Engineer: The target is an SMI1/KNR4 family protein from Brevibacillus.

Target sequence: MFHLAESSEALNVLTEKYKFVIPDDFHSFLSQYRKAVLFQHSHFGGGYDILSVEGVVDYWKSYSIDAPYYPIIWSSHSIGSICVNQEQVGSENGYLTWIDSMDPENPIDLNLSFTDWLVKLIECDGKEFWLES

Starting minibinder: PSRHAVDLLKVVEMEKISGEIGDLARDFAAAVEADDRPAIERTLERLLAAKESSPREGERYAQVAIGLIRLHLRSLDQ

Modelled complex:
């Protein structure tokens, strides 16, 4: 379920107050949508939250996520976040990193952009494809 | 019930967490059900202390619990 964006002012919070580097494709998402919830099961919860600006800040602060990372997707399935690695924004090979909240010292590079992740998540029918060995 | 309490109880069940951290997770869920913010805040304080005294695996579980409680508290402030 996608929620329409309320205003463009929210994006300035990330760039001006928090000095986050925002990838172009995630910027485009936030310019059209406030947030999204994907693959949520009605009885047992679960699913993936594509975080709003407020959600990015809330999760970043609440889990004390260190530079260069900030979270943009929360997984209720595995209790962790997919983060932007700000050092990799603009790179040819993507910028997303998985941080398991129970094992935050061992990040996993996805080598995907936000758009690539979303396409692949849909192709995999919501399976956490990046956690399969 | 609060999404964050549900998520924390999932972690407790999946990881079979027992002892103080498991008890505090249940205390959080009960305090959320009762809309008892002071109890939620006391639970957070106890988890912060438990994190400092826990071995590595307990430290990780406490950190997840702290994060979820903080998210809940932030939702109440909005």
């Amino acid at each position: 379920m996608f929620h329409l964006a309320e205003s463009s002012e929210a994006l300035n919070v990330l760039t001006e107050k928090y000095k986050f580097v925002i990838p172009d494709d995630f910027h485009s998402f936030l310019s059209q949508y406030r947030k999204a919830v994907l693959f949520q099961h009605s009885h047992f919860g679960g699913g993936y939250d594509i975080l709003s600006v407020e959600g990015v800040v809330d999760y970043w602060k609440s889990y004390s996520i260190d530079a260069p990372y900030y979270p943009i997707i929360w997984s209720s399935h595995s209790i962790g976040s997919i983060c932007v690695n700000q050092e990799q924004v603009g790179s040819e090979n993507g910028y997303l990193t998985w941080i398991d909240s129970m094992d935050p010292e061992n990040p996993i590079d996805l080598n995907l952009s936000f758009t690539d992740w979303l396409v692949k998540l849909i192709e995999c029918d919501g399976k956490e494809f990046w956690l399969e060995s | 019930p609060s999404r964050h309490a549900v998520d924390l109880l999932k972690v407790v069940e999946m990881e079979k967490i027992s002892g103080e951290i498991g008890d505090l997770a249940r205390d959080f869920a009960a305090a959320v059900e009762a809309d008892d913010r002071p109890a939620i805040e006391r639970t957070l304080e106890r988890l912060l202390a438990a994190k400092e005294s826990s071995p590595r695996e307990g430290e990780r579980y406490a950190q997840v619990a702290i994060g979820l409680i903080r998210l809940h508290l932030r939702s109440l402030d909005q």

Analyst: All structures here are computed, and each effect on binding is a judgment from how a predicted interface was rated, not a measurement.

Engineer: The first trial is p.Leu71Gly. In the binder's fourth helix, Leu71 rests against the target's Asp58, Tyr59, Ser62 and Tyr63. What happens?

Analyst: It is predicted to weaken binding, and the binder can no longer be placed reliably. Glycine probably leaves that patch uncovered and loosens the helix. The starting design remains the running best.

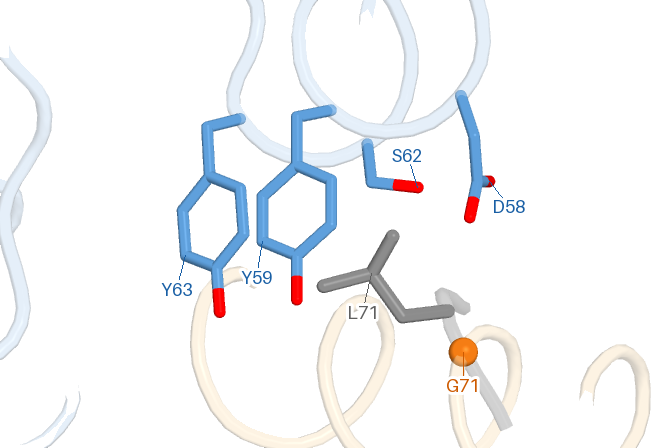
The binder's p.Leu71Gly is shown by target Asp58, Tyr59, Ser62 and Tyr63, with the old side chain gray, the new orange and target residues blue. In every panel, a dashed line is a polar contact in that particular model; only those that persist from model to model count as bonds in the text.

Engineer: What about p.Glu13Asp/p.Lys16Gly/p.Pro55Gly? Binder Glu13 is in the first helix, the others are in loops, and none steadily contacts the target.

Analyst: This ranks worse, with an uncertain binding position. Lost contacts don't explain it. Glycines add flexibility and aspartate suits helices less than glutamate, so the fold may suffer.

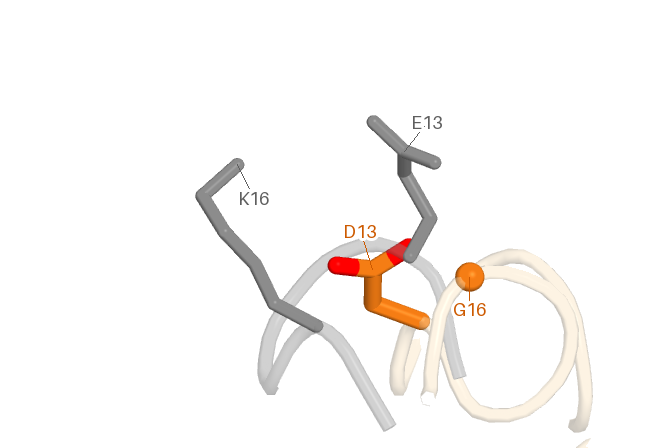
The mutations p.Glu13Asp/p.Lys16Gly are overlaid on the earlier pose, with no target residue near enough to draw.

Engineer: Next is p.Arg3Tyr/p.Asp7Tyr/p.Arg70Ser. Binder Arg3 forms a salt bridge with target Asp49, Asp7 lies against target Ile79, and both hydrogen-bond to target Ser76. Binder Arg70 leans on target Ser62.

Analyst: Predicted binding is reduced, and no dependable arrangement emerges. Bulky, uncharged rings may fit poorly into the first helix's polar network, though no mutation is isolated.

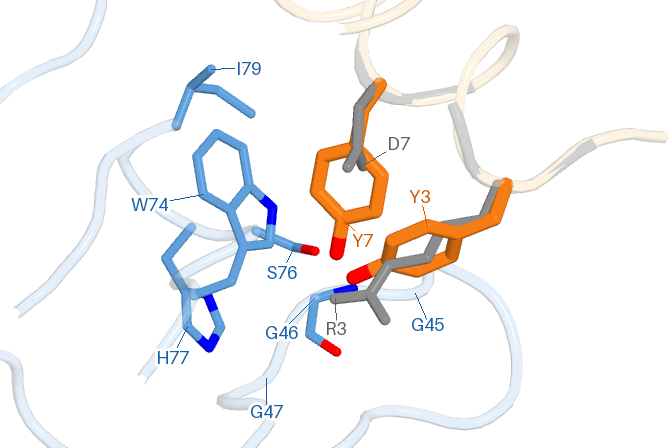
The mutations p.Arg3Tyr/p.Asp7Tyr are overlaid on the earlier pose near target Trp74, Ser76, His77 and Ile79.

Engineer: And p.Asp7Ser/p.Leu71Phe? That changes the binder's contact with target Ser76 and Ile79, and its leucine beside target Tyr59 and Tyr63.

Analyst: The pair is predicted to impair binding and leaves the docking unresolved. Serine may be too short to reach its partner, or phenylalanine too broad for the leucine's site.

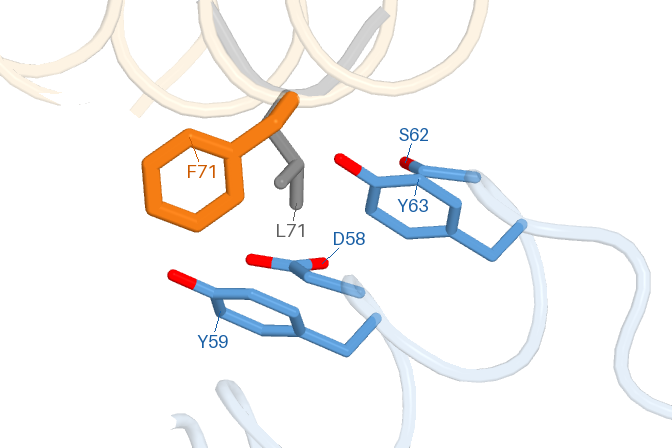
The mutation p.Leu71Phe is overlaid on the earlier pose beside target Asp58, Tyr59, Ser62 and Tyr63.

Engineer: How does p.Lys10Leu fare? Lys10, in the binder's first helix, only grazes target Ser76.

Analyst: It ranks worse, and the complex becomes uncertain. Such a faint contact hardly explains that. Leucine's shape may fit poorly here, or the lysine's charge may help this design.

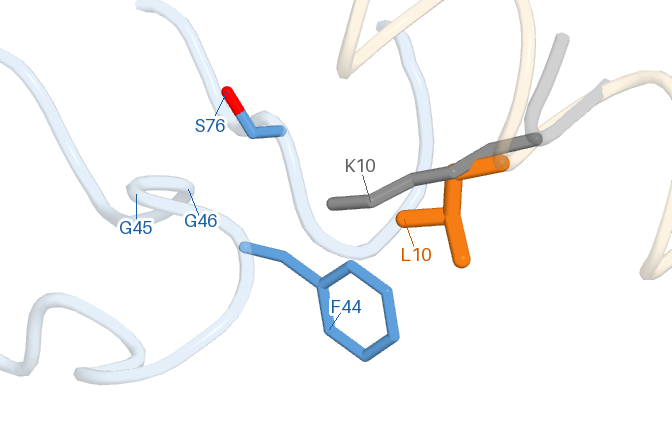
The mutation p.Lys10Leu is shown near target Phe44, Gly45, Gly46 and Ser76.

Engineer: Then comes p.Glu15Tyr. Binder Glu15, also in the first helix, sits against target Met102.

Analyst: This is predicted to strengthen binding and becomes the running best. Tyr15 still meets Met102, and an aromatic ring plausibly suits a nonpolar methionine better than a carboxylate does. Elsewhere, binder Asp7 gains a hydrogen bond to target Trp74, while binder Arg60 picks up target Pro104 and loses its salt bridge with target Asp103.

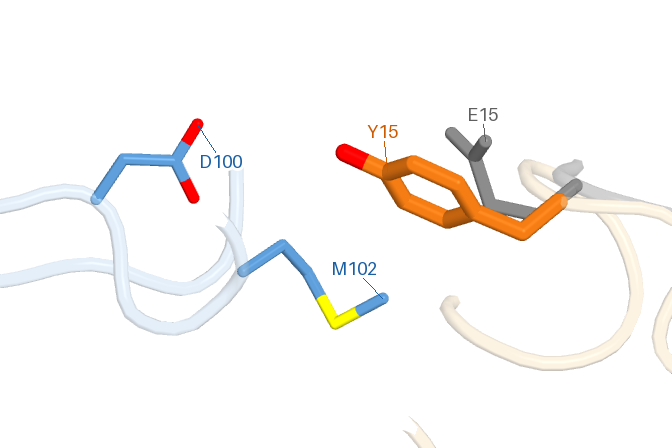
The mutation p.Glu15Tyr is shown beside target Asp100 and Met102.

Engineer: On that design, what does p.Arg70Gln/p.Gln78Arg do? Binder Arg70 now just brushes target Ser62, and Gln78, at the binder's end, has no stable partner.

Analyst: Predicted binding is improved, so both carry forward. Gln70 still only brushes Ser62, but Arg78 lies against target Glu54 and forms a salt bridge with target Asp58. A positive charge by that acidic patch is the likely benefit, though the mutations aren't tested separately.

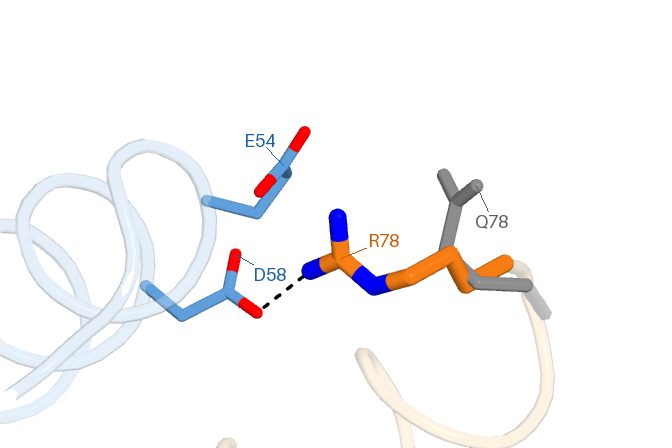
The mutation p.Gln78Arg is shown with target Glu54 and Asp58.

Engineer: Consider p.Tyr15Gln/p.Val64His/p.Arg78Gln. Binder Tyr15 covers target Met102, Val64 in the fourth helix meets target Ser101 and Met102, and Arg78 holds that salt bridge.

Analyst: The variant ranks far worse, with no trustworthy placement. It makes Met102's surroundings more polar and removes the charge facing Asp58, and either could be costly.

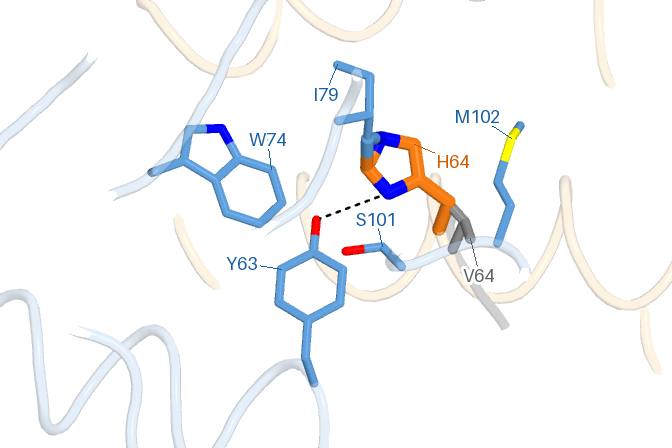
The mutation p.Val64His is shown among target Tyr63, Trp74, Ile79, Ser101 and Met102.

Engineer: What of p.Arg3Gln/p.Lys10Glu/p.Leu68Phe? Binder Arg3 engages target Asp49 and Ser76, Lys10 now hydrogen-bonds to Ser76's backbone, and Leu68 skims target Tyr63 and Trp74.

Analyst: Predicted binding is sharply reduced, and the binder's position is unclear. Losing positive charge against an acidic target may hurt, and phenylalanine could crowd the target's rings.

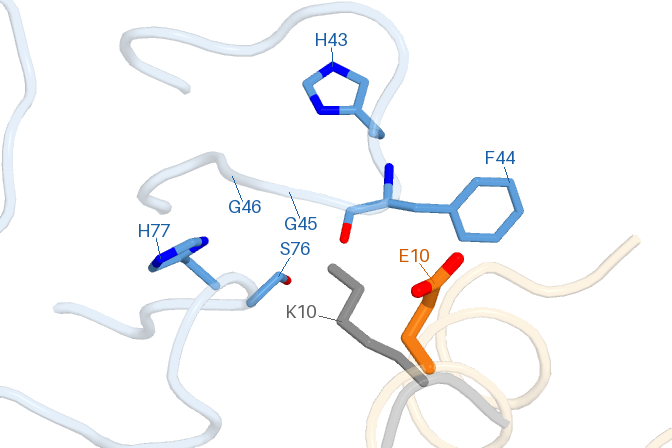
The mutation p.Lys10Glu is overlaid on the earlier pose near target His43, Phe44, Ser76 and His77.

Engineer: Next is p.Val6Thr/p.Leu68Ala/p.Leu71Met. Binder Val6 lightly touches target Phe44, Leu68 skims target Tyr63 and Trp74, and Leu71 covers target Asp58, Tyr59, Ser62 and Tyr63.

Analyst: Together they are predicted to improve binding, giving a new running best. Met71 keeps the leucine's partners, Ala68 makes a backbone hydrogen bond with target Tyr63, and Thr6 has no lasting contact. Binder Arg60 loses its salt bridge with target Glu105. A smaller side chain at 68 and a flexible one at 71 may let the helix settle better, but the credit can't be divided.

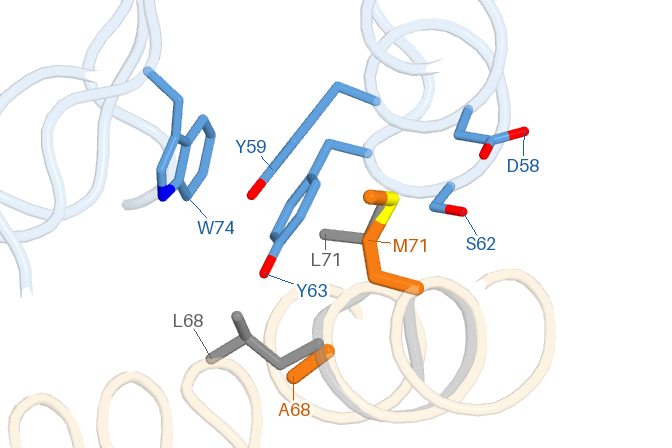
The mutations p.Leu68Ala/p.Leu71Met are shown against target Asp58, Tyr59, Ser62, Tyr63 and Trp74.

Engineer: How about p.Lys10Arg/p.Met71Val/p.Arg74Asn? Binder Lys10 touches target Ile79 and bonds to target Ser76's backbone, and Met71 fills the patch just described. Binder Arg74 lies along target Asp58 and the like-charged Lys61, hydrogen-bonding to target Ser62.

Analyst: That is predicted to weaken binding greatly. Arg10 keeps the backbone bond but not Ile79, Val71 reaches only Tyr59 and Tyr63, and Asn74 only Asp58. Binder Arg60 regains its salt bridge with target Glu105, yet the shorter side chains probably leave too much of the target's helix uncovered.

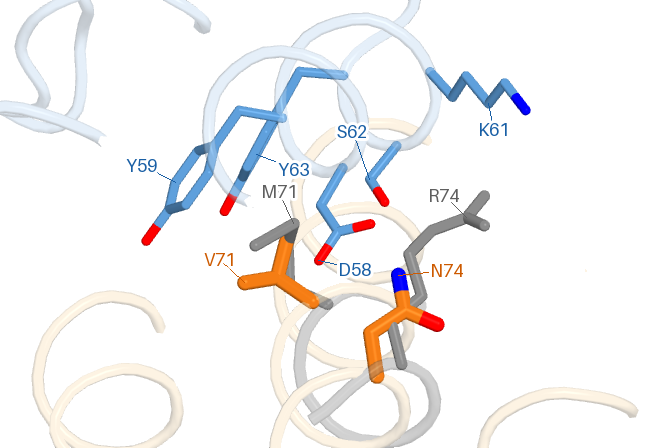
The mutations p.Met71Val/p.Arg74Asn are shown facing target Asp58, Tyr59, Lys61, Ser62 and Tyr63.

Engineer: And p.Lys10Glu alone, replacing the binder lysine that contacts target Ser76 and Ile79?

Analyst: It ranks far worse. Glu10 scarcely reaches Ser76 and loses Ile79. Binder Asp7 loses its bond to target Trp74, and binder Arg74 leaves target Lys61, although binder Arg60 gains a hydrogen bond to target Met102's backbone and a salt bridge with target Asp103. A negative charge beside binder Asp7 and a nonpolar isoleucine is probably unwelcome.

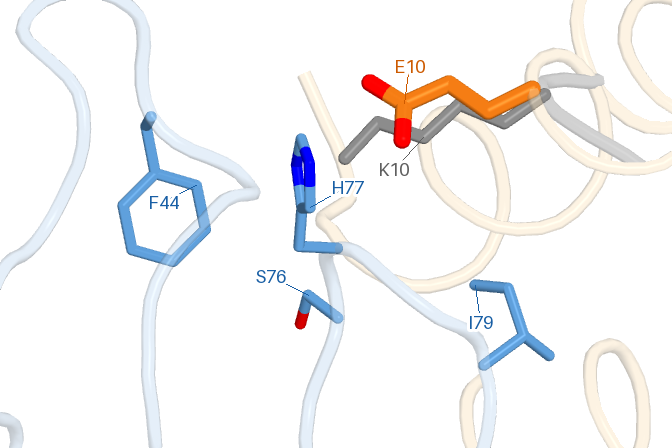
The mutation p.Lys10Glu is shown near target Phe44, Ser76, His77 and Ile79.

Engineer: What follows from p.Tyr15Trp/p.Gly67Met/p.Ala68Gln? Binder Tyr15 meets target Met102, Gly67 just reaches target Ser62 and Tyr63, and Ala68 has its backbone bond with Tyr63.

Analyst: These are predicted to impair binding severely, with no credible docking. All three add bulk. Larger side chains at 67 and 68 may push the helix off the target, though tryptophan could also contribute.

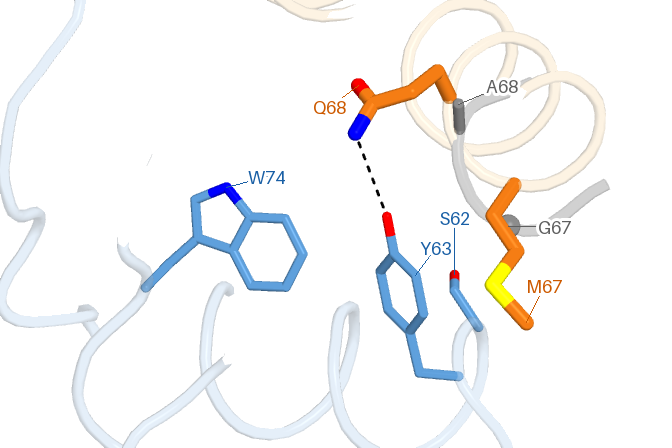
The mutations p.Gly67Met/p.Ala68Gln are shown by target Ser62, Tyr63 and Trp74.

Engineer: Now take p.Lys10Val, at the same binder lysine beside target Ser76 and Ile79.

Analyst: Predicted binding is improved, and this becomes the running best. Val10 gives up the hydrogen bond but stays against Ile79, where a compact nonpolar group may fit neatly. Being nonpolar can't be the whole explanation, since leucine ranks worse in the starting design. Either shape or the intervening mutations could account for that difference.

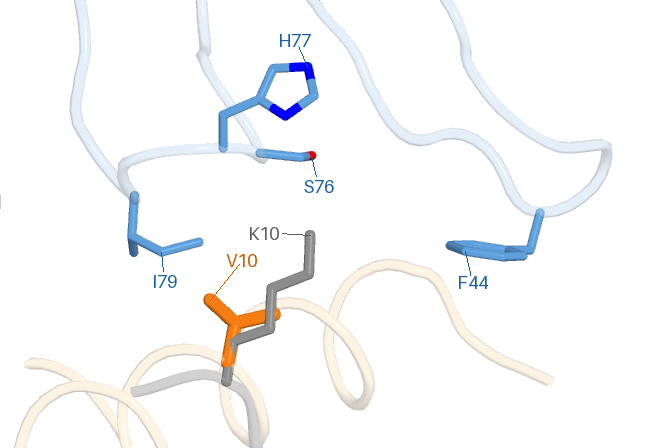
The mutation p.Lys10Val is shown near target Phe44, Ser76, His77 and Ile79.

Engineer: What about p.Tyr15Ala/p.Arg60Phe/p.Gln63Met? Binder Tyr15 and Arg60 both contact target Met102, and Arg60 also meets target Pro104. Binder Gln63 grazes target Ser62 and Ser64.

Analyst: The combination ranks far worse, and its placement is unreliable. Alanine likely uncovers Met102, while phenylalanine removes a positive charge near an acidic target loop. Their shares, and that of Met63, are unknown.

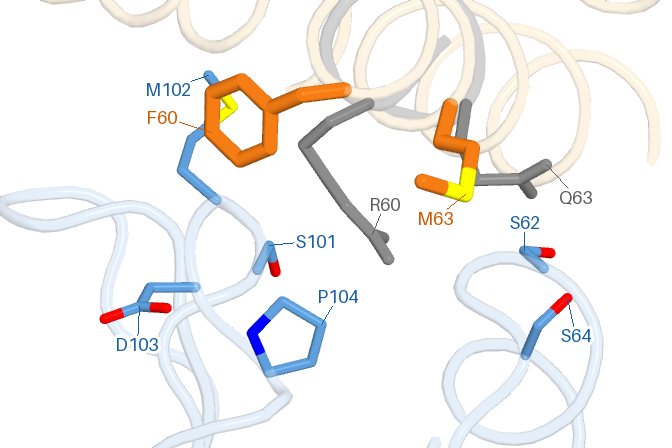
The mutations p.Arg60Phe/p.Gln63Met are overlaid on the earlier pose near target Ser62, Ser64, Met102, Asp103 and Pro104.

Engineer: And p.Ala65Gly? Ala65, in the binder's fourth helix, has no consistent target contact.

Analyst: Predicted binding is greatly reduced, with no settled binding position. Interface contacts don't explain it, but glycine may destabilize the helix that carries much of the interface.

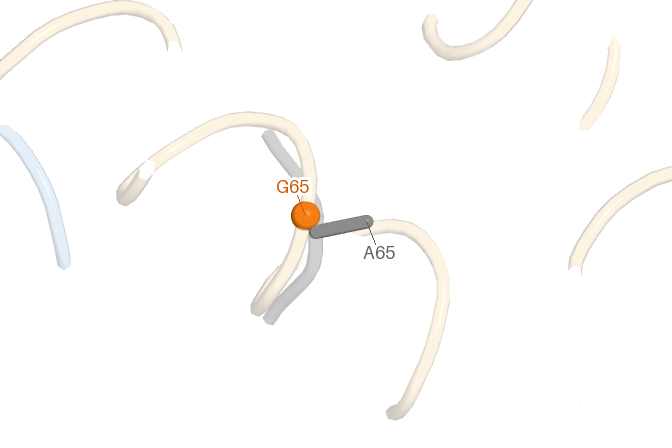
The mutation p.Ala65Gly is overlaid on the earlier pose, with no target residue near enough to draw.

Engineer: Which design is best overall?

Analyst: The one carrying p.Val6Thr/p.Lys10Val/p.Glu15Tyr/p.Leu68Ala/p.Arg70Gln/p.Leu71Met/p.Gln78Arg. It ranks far better than the start, and its interface is predicted with confidence.

Final sequence: PSRHATDLLVVVEMYKISGEIGDLARDFAAAVEADDRPAIERTLERLLAAKESSPREGERYAQVAIGAIQMHLRSLDR

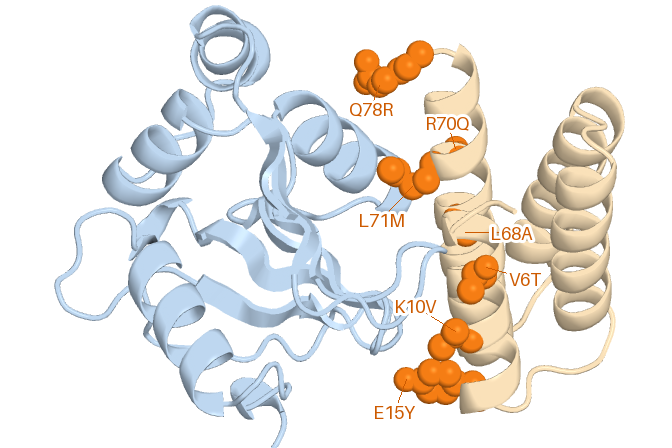
The whole final complex shows the target in pale blue and the binder in pale orange, with side chains that differ from the start as orange spheres.

Engineer: So what does this target want from a binder?

Analyst: The predictions favor contact from two helices. On the binder's first, Arg3 and Asp7 supply polar partners for target Asp49, Trp74 and Ser76, while compact Val10 and Val11 cover target Ile79. Target Met102 is best surrounded by an aromatic ring at binder position 15, with Val11, Arg60, Tyr61 and Val64 alongside.

On the fourth helix, they favor small residues at 67 and 68 and a long, flexible nonpolar side chain at 71 against target Tyr59 and Tyr63. Binder Arg74 and Arg78 provide reach and positive charge near target Asp58, with Arg78 extending to target Glu54. Many of these preferences rest on combined mutations, so they are tentative.

The clearest things to avoid, by prediction, are glutamate at binder position 10 and glycine at 65 or 71. Added bulk at 67 and 68, shorter side chains at 71 and 74, and stripping cover from target Met102 also appear unfavorable.